# Shaping a nanobody against a Pseudomonas DUF3509 protein

The target is a DUF3509 domain-containing protein from an unclassified Pseudomonas, and the sequence here may represent just one domain.

Target sequence: MNITSENRGIEVLFEELMPGFHCIVTRQEDGAINLQFESLASHKMIVLPAVDPTLWDTPEKLRNLCEQIAEEFAIFCEESLPANAVRPPSQFTEAVREKLYAVLNSLRGHA

Starting nanobody (VHH): DVQLVESGGGLVQPGGSLRLSCAASESISNIFLLAWYRQGPGEQRELVAVITLDGRIKYADSVKGRFTISRDNAKNMVYLLMSNLRPEDTAVYYCNRGRRGPWGQGTQVTVSS

Predicted structure:
Amino acid sequence: MNITSENRGIEVLFEELMPGFHCIVTRQEDGAINLQFESLASHKMIVLPAVDPTLWDTPEKLRNLCEQIAEEFAIFCEESLPANAVRPPSQFTEAVREKLYAVLNSLRGHA
Amino acid sequence: DVQLVESGGGLVQPGGSLRLSCAASESISNIFLLAWYRQGPGEQRELVAVITLDGRIKYADSVKGRFTISRDNAKNMVYLLMSNLRPEDTAVYYCNRGRRGPWGQGTQVTVSS
Repeated sequence: MNITSENRGIEVLFEELMPGFHCIVTRQEDGAINLQFESLASHKMIVLPAVDPTLWDTPEKLRNLCEQIAEEFAIFCEESLPANAVRPPSQFTEAVREKLYAVLNSLRGHA
Repeated sequence: DVQLVESGGGLVQPGGSLRLSCAASESISNIFLLAWYRQGPGEQRELVAVITLDGRIKYADSVKGRFTISRDNAKNMVYLLMSNLRPEDTAVYYCNRGRRGPWGQGTQVTVSS
């Protein structure tokens, strides 16, 4: 799987967990992953540069990161987020786990 | 489940300084957003300062220019340096990752002449 397909896999994963947001993945020259989020409600944007996959490489870490990104919009963009901007914890399920590990395996395949 | 324990509060005169500390039970390098909140008597808990893993910081208007938040990921510590303290800064101060519970016991800061 090439880097463009890997980036899209990451974008789809985050967008499924954060339906109130659009996610764009870019890479630095050394391959580091930048996550960019846009609120669909306000169109305001936050960039998280050089996010190491170890920050989201388990379902619990992934959920925590998604919730913290939404909190960042609330704090830094002064945005009232819709109730469904992030999927509730009960929907971070086996299907999410499978998609997460597929993405992580793709990233490790380029090591 | 990271545990965050606040310390460093005390009684101080107006104009004084205190440094609050927040010790984490595990690595805070996995925690993107860390913040200080405070709750005065009969008041709702309010945000004081926030710092992200990539170094972005925001302060409540009432403390801007007087308080400094920092994080030391190597020591698993978050700090709040409070300067030029005023009686209205009297509160229990809490460290947390965003607005979500659970909350610790906090550390009492009392500014009184």

The site is largely helical. Target residues from Lys61 to Phe76 offer a mix of polar, charged and hydrophobic side chains, joined by strand residue Leu48, helical Thr54 and Leu55, and nearby loops. Numbering is sequential along each chain and follows no antibody scheme.

All structures and changes in binding are computed, and none has been checked by experiment. Each trial mutates the parent sequence, meaning the best binder so far.

## 1. p.Arg100Leu

With p.Arg100Leu, the binder is predicted to hold the target more firmly. In CDR3, arginine forms a salt bridge with target Glu67 but lies near target Arg63, whereas leucine packs against target Glu67 and Gln68. Better packing and less charge repulsion probably outweigh the lost bridge. Leu100 joins the parent sequence.

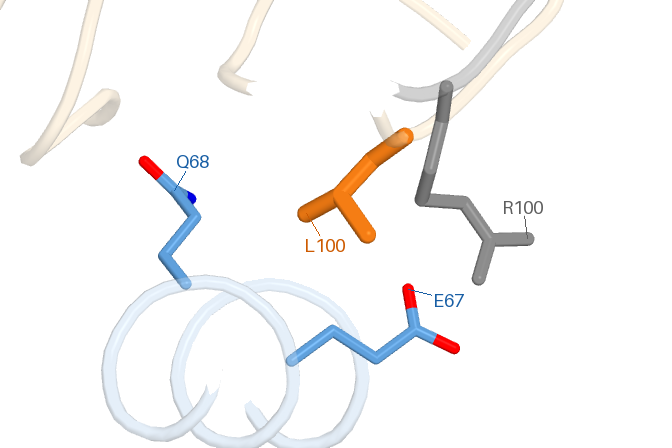
p.Arg100Leu with target Glu67 and Gln68, showing the old side chain in gray, the new one in orange and target residues in blue. Dashes in these pictures mark polar contacts in a single prediction; the text follows the consensus of the predictions, so the two can differ.

## 2. p.Gly98Thr

Next comes p.Gly98Thr: predicted binding worsens. This CDR3 glycine grazes target Glu71, and threonine only brushes target Gln68 and Glu71. Meanwhile, binder Leu33 loses its packing against target Glu71, as does binder Leu100 against target Glu67 and Gln68. The branched side chain may displace its neighbors, and Gly98 stays.

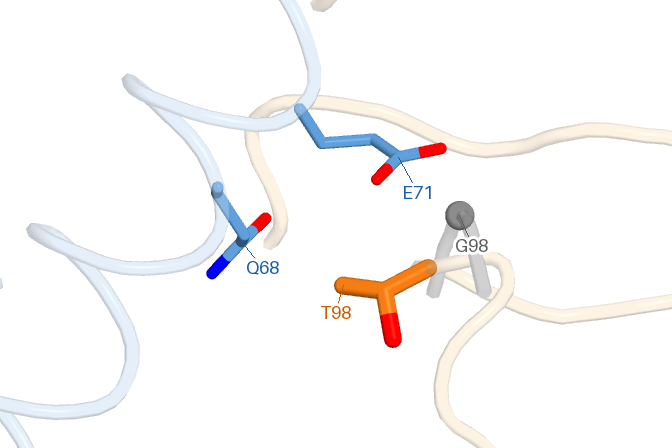
p.Gly98Thr with target Gln68 and Glu71.

## 3. p.Phe32Tyr

Upon p.Phe32Tyr, the complex is expected to form about as readily. The CDR1 phenylalanine nestles among target Leu48, Val51, Leu55, Leu65 and Gln68. Tyrosine keeps a backbone hydrogen bond to target Gln68 and gains packing and a hydrogen bond with target Glu72, but stops packing against target Val51, Leu55 and Gln68. Gains and losses seem to cancel, and the mutation is not kept.

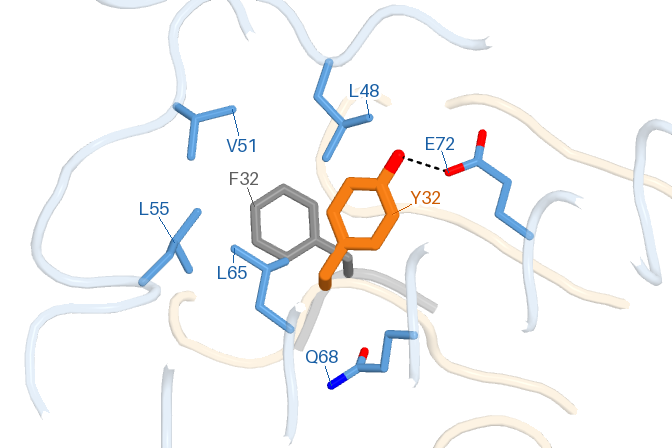
p.Phe32Tyr with target Leu48, Val51, Leu55, Leu65, Gln68 and Glu72.

## 4. p.Leu33Phe

Here p.Leu33Phe is examined. Predicted binding is greatly diminished. The CDR1 leucine lies against target Glu71, Glu72 and Ile75 and makes a backbone hydrogen bond to target Gln68. With phenylalanine, the binder cannot be placed reliably, perhaps because the ring is too bulky. Leu33 stays.

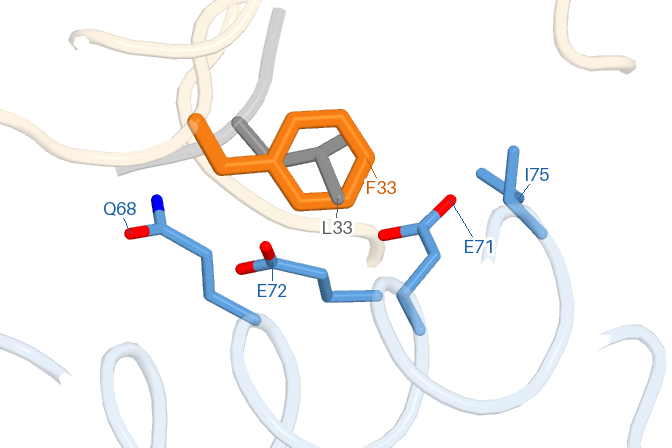
p.Leu33Phe with target Gln68, Glu71, Glu72 and Ile75.

## 5. p.Arg97Glu

With p.Arg97Glu, the modelled binder holds the target less firmly. Both side chains at this CDR3 position merely skim target Asn64 and Gln68, so the contacts do not explain the loss. Arg97 stays.

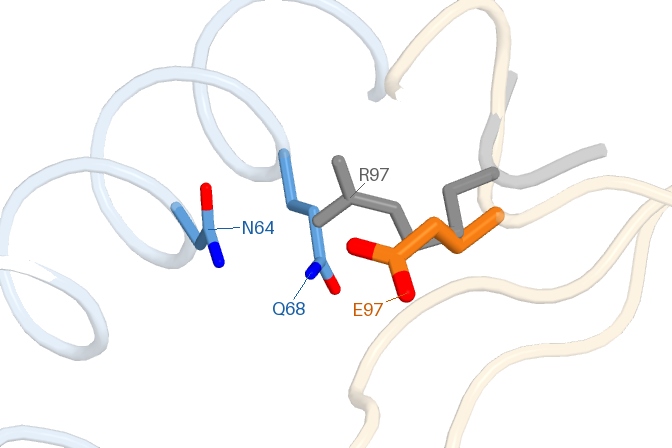
p.Arg97Glu with target Asn64 and Gln68.

## 6. p.Phe32His

This trial concerns p.Phe32His: predicted binding improves. Histidine retains packing with target Leu48 and Leu65 and the backbone bond to target Gln68, and adds a hydrogen bond to target Glu72. It gives up packing with target Val51, Leu55 and Gln68, the last of which binder Leu100 also loses.

Tyrosine bonds to the same glutamate without benefit, so that bond alone is an incomplete explanation. The smaller ring may fit this partly polar spot more comfortably. His32 is carried forward.

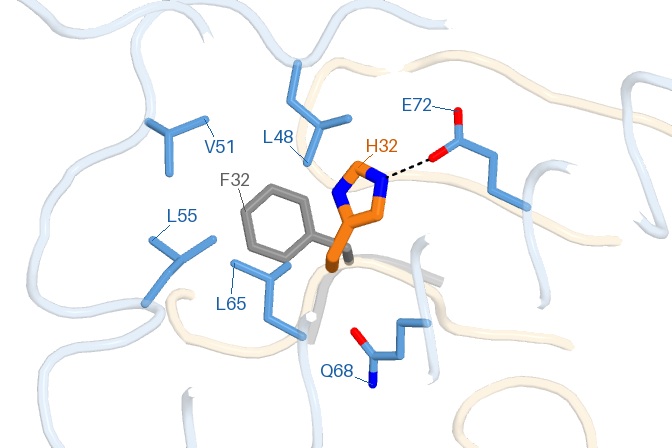
p.Phe32His with target Leu48, Val51, Leu55, Leu65, Gln68 and Glu72.

## 7. p.Ile57Tyr

Upon p.Ile57Tyr, the complex is predicted to form about as readily. Either CDR2 residue makes only glancing contact with target Phe76, so the added ring apparently finds little to grip. The parent sequence is unchanged.

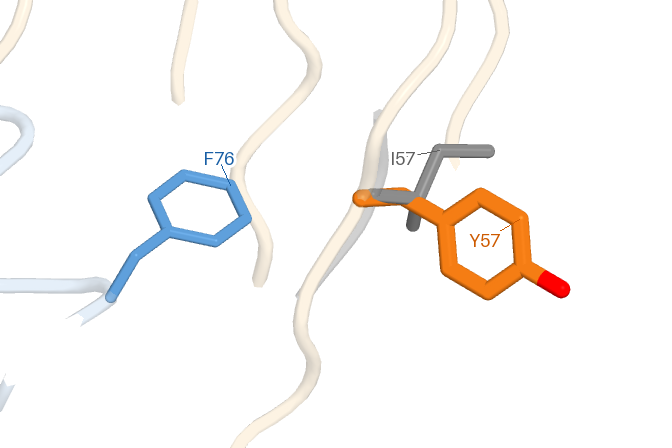
p.Ile57Tyr with target Phe76.

## 8. p.Val50Pro/p.Thr52Leu

Here p.Val50Pro/p.Thr52Leu is examined, and computed binding is diminished. In CDR2, proline keeps valine's contacts with target Ile75 and Phe76, while leucine keeps threonine's contact with target Phe76 and reaches target Glu72. Binder Arg97 gains a backbone hydrogen bond to target Gln68.

However, binder Leu33, Leu53 and Asp54 lose their packing with target Glu72, Leu55 and Pro49, respectively. The loop may have shifted, though neither mutation can be singled out. Both are dropped.

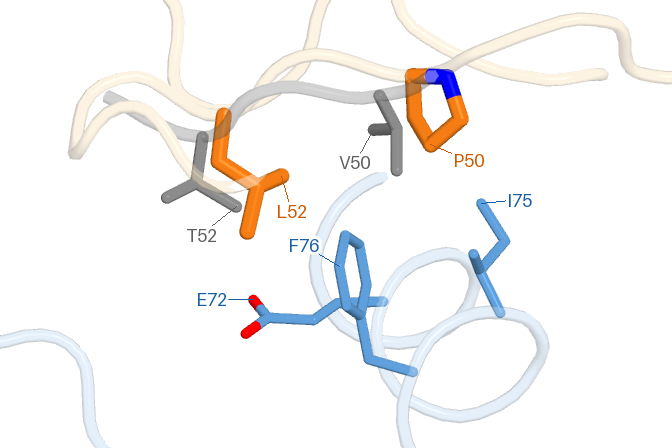
p.Val50Pro/p.Thr52Leu with target Glu72, Ile75 and Phe76.

## 9. p.Leu33Pro

With p.Leu33Pro, the binder is expected to hold the target far less firmly. Leucine's packing with target Gln68, Glu71 and Glu72 and its backbone hydrogen bond give way to an uncertain arrangement. Proline lacks a backbone NH and cannot fill the same space, either of which could matter. Leu33 stays.

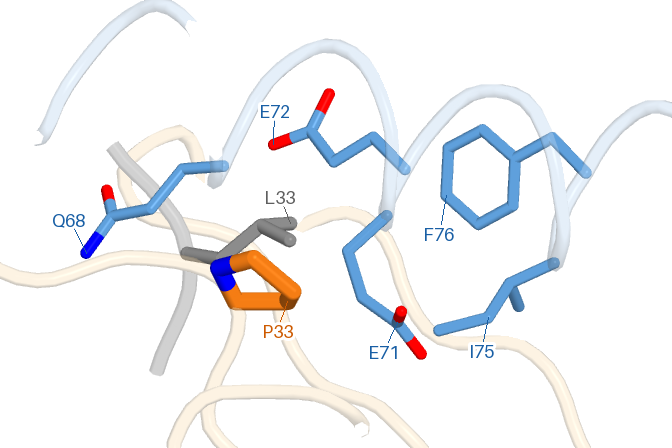
p.Leu33Pro with target Gln68, Glu71, Glu72, Ile75 and Phe76.

## 10. p.Leu33Ala/p.Asp54Arg

Next comes p.Leu33Ala/p.Asp54Arg: predicted binding worsens sharply. In the parent sequence, Leu33 rests on the target helix and Asp54 on target Pro49, but the mutant yields no trustworthy complex. Earlier trials make the loss of leucine a plausible cause, although arginine's effect cannot be separated. Neither mutation is kept.

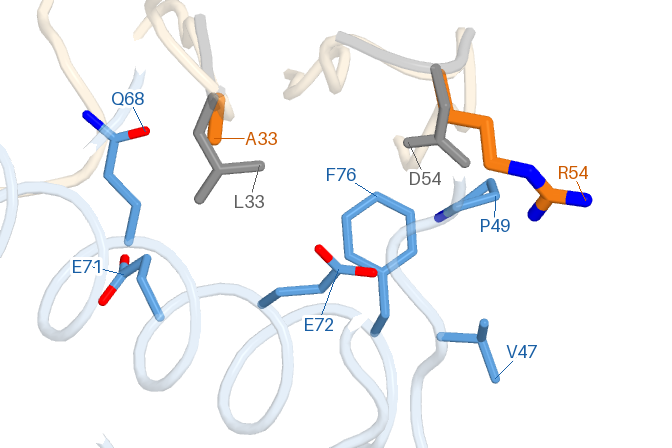
p.Leu33Ala/p.Asp54Arg with target Val47, Pro49, Gln68, Glu71, Glu72 and Phe76.

## 11. p.Asp54Phe

Upon p.Asp54Phe, the complex is predicted to form more readily. Where the CDR2 aspartate meets target Pro49, phenylalanine also covers target Leu48, and binder His32 gains packing with target Gln68. An aromatic ring probably suits this nonpolar patch better than a carboxylate, which is costly to shield from water. Phe54 joins the parent sequence.

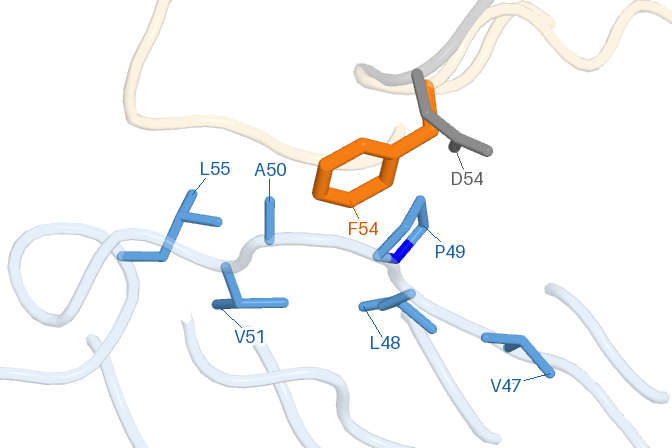
p.Asp54Phe with target Val47, Leu48, Pro49, Ala50, Val51 and Leu55.

## 12. p.Gly98Ser

Here p.Gly98Ser is examined. Modelled binding is essentially unaffected. Glycine grazes target Glu71, while serine makes no consistent contact. Binder Arg97 gains a backbone hydrogen bond to target Gln68, perhaps offsetting binder Leu100's lost packing with target Glu67. Gly98 stays.

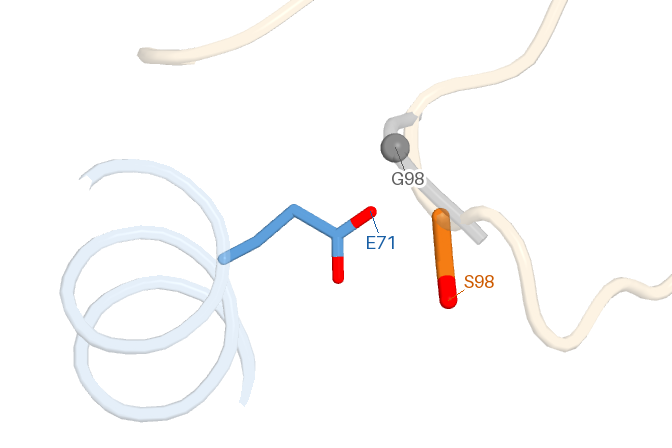
p.Gly98Ser with target Glu71.

## 13. p.Ser29Pro/p.Arg97Tyr

With p.Ser29Pro/p.Arg97Tyr, the binder is predicted to hold the target less firmly. In CDR1, proline loses serine's faint contact with target Leu55. Tyrosine still skims target Gln68 but no longer reaches target Asn64. Such marginal contacts explain little and do not identify the responsible mutation. Both are dropped.

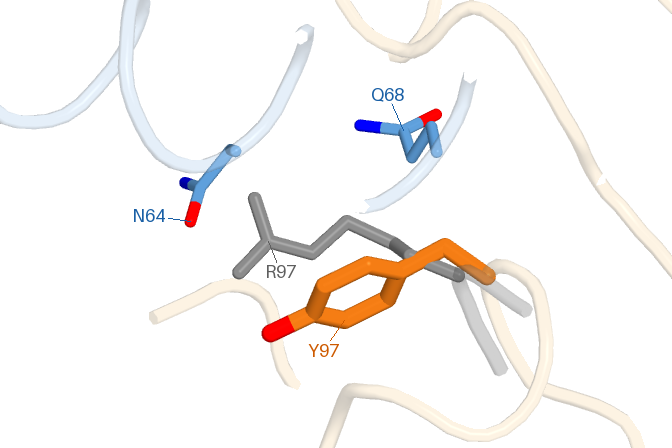
p.Arg97Tyr with target Asn64 and Gln68.

## 14. p.Ile57Phe/p.Arg99Asn

This trial concerns p.Ile57Phe/p.Arg99Asn: computed binding holds about steady. Phenylalanine, like isoleucine, only brushes target Phe76. In CDR3, asparagine reduces arginine's packing and backbone hydrogen bond with target Glu71 to a light touch. The contacts do not show why there is no net cost. The parent sequence is unchanged.

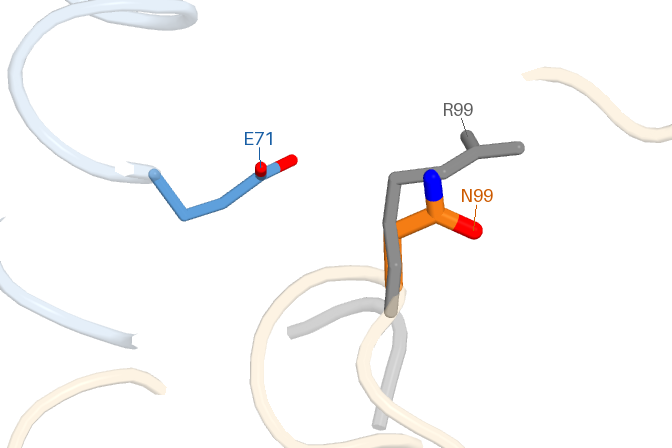
p.Arg99Asn with target Glu71.

## 15. p.Leu53Thr

Upon p.Leu53Thr, the complex is expected to form less readily. The CDR2 leucine leans against target Leu55, whereas the shorter, more polar threonine finds no lasting contact. Lost hydrophobic packing is the likely cost, and Leu53 stays.

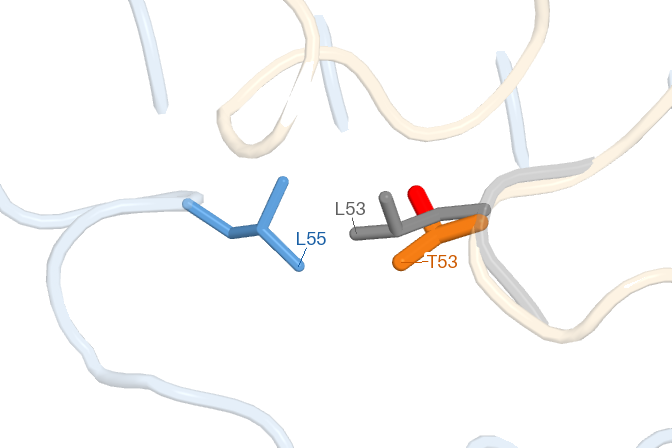
p.Leu53Thr with target Leu55.

## 16. p.Leu53Phe

Here p.Leu53Phe is examined, and predicted binding is diminished. Phenylalanine is hydrophobic, yet it scarcely meets target Leu55, where leucine packs. Together with the threonine result, this suggests that shape matters as well as hydrophobicity. The mutation is dropped.

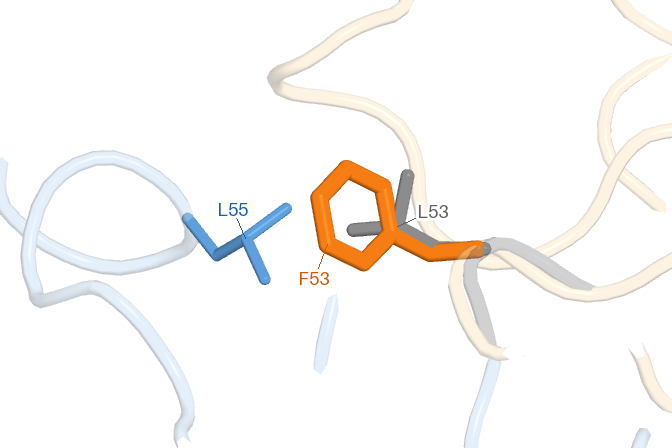
p.Leu53Phe with target Leu55.

## 17. p.Ile31Leu

With p.Ile31Leu, the modelled binder holds the target about as firmly. Both isomers in CDR1 lightly touch target Leu55 and Gln68. Binder Leu47 and Arg99 lose packing with target Ile75 and Glu71, respectively, at no evident cost. Ile31 stays.

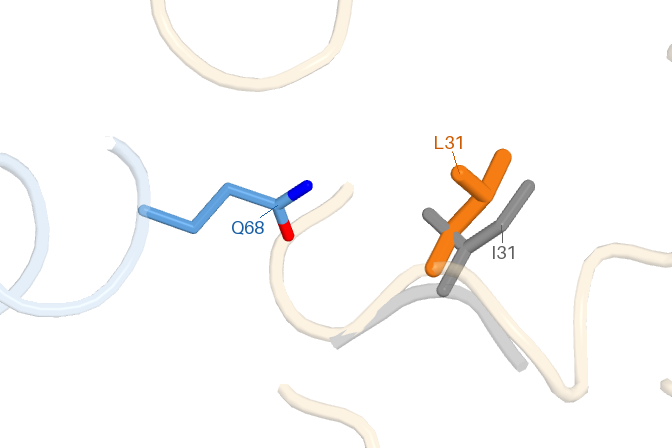
p.Ile31Leu with target Gln68.

## 18. p.Arg56Glu/p.Gly98Pro

Next comes p.Arg56Glu/p.Gly98Pro: predicted binding improves. In CDR2, glutamate gives up arginine's salt bridge with target Glu72 but still lies against target Phe76. Proline replaces glycine's faint contact with target Glu71 with a backbone hydrogen bond to target Gln68, and binder Arg99 gains packing and a salt bridge with target Glu67.

Proline may hold CDR3 in a useful shape that threonine and serine do not, but neither mutation is tested alone, so the credit belongs to the pair. Both are kept.

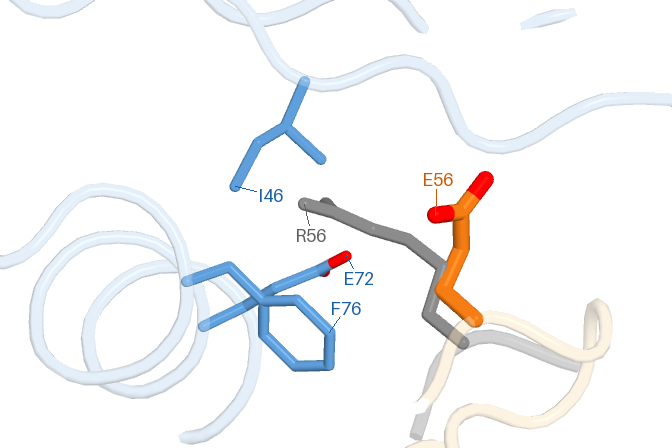
p.Arg56Glu with target Ile46, Glu72 and Phe76.

## The resulting design

The best design carries p.Phe32His/p.Asp54Phe/p.Arg56Glu/p.Gly98Pro/p.Arg100Leu. It is predicted to bind far better than the starting nanobody, and its interface is modelled with confidence.

Final sequence: DVQLVESGGGLVQPGGSLRLSCAASESISNIHLLAWYRQGPGEQRELVAVITLFGEIKYADSVKGRFTISRDNAKNMVYLLMSNLRPEDTAVYYCNRPRLGPWGQGTQVTVSS

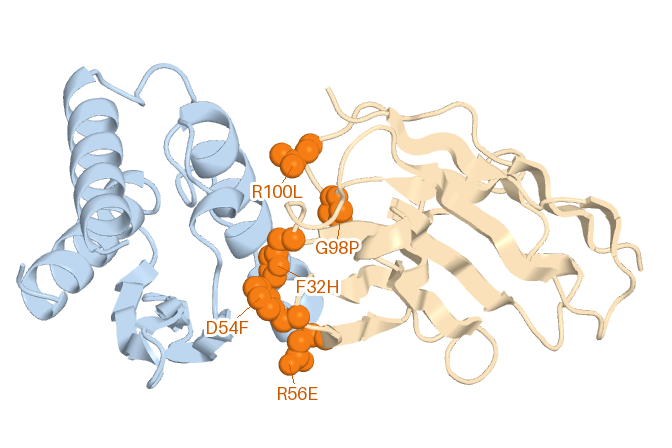
The whole final complex, with the target in pale blue, the binder in pale orange and side chains that differ from the start as orange spheres.

## What this target wants from a binder

The predictions favor a CDR1 anchored on the target helix. Binder Leu33 fits against target Gln68, Glu71 and Glu72, while the small polar ring of binder His32 spans target Leu48, Leu65 and Glu72. Both make backbone hydrogen bonds to target Gln68.

In CDR2, they favor leucine at position 53 against target Leu55 and an aromatic ring at 54 over target Leu48 and Pro49. Binder Val50, Thr52, Glu56 and Lys58 surround target Phe76, and that lysine, never varied here, also forms a salt bridge with target Glu78.

In CDR3, they favor nonpolar leucine over arginine at position 100, and proline at 98 when paired with binder Glu56. Binder Arg99 then forms salt bridges with target Glu67 and Glu71.

Above all, the predictions argue against replacing binder Leu33. They also disfavor threonine or phenylalanine at binder position 53, glutamate at 97, threonine at 98, and the pairs p.Val50Pro/p.Thr52Leu and p.Ser29Pro/p.Arg97Tyr. The mutations tried at the binder's peripheral positions 31 and 57 bring no predicted gain.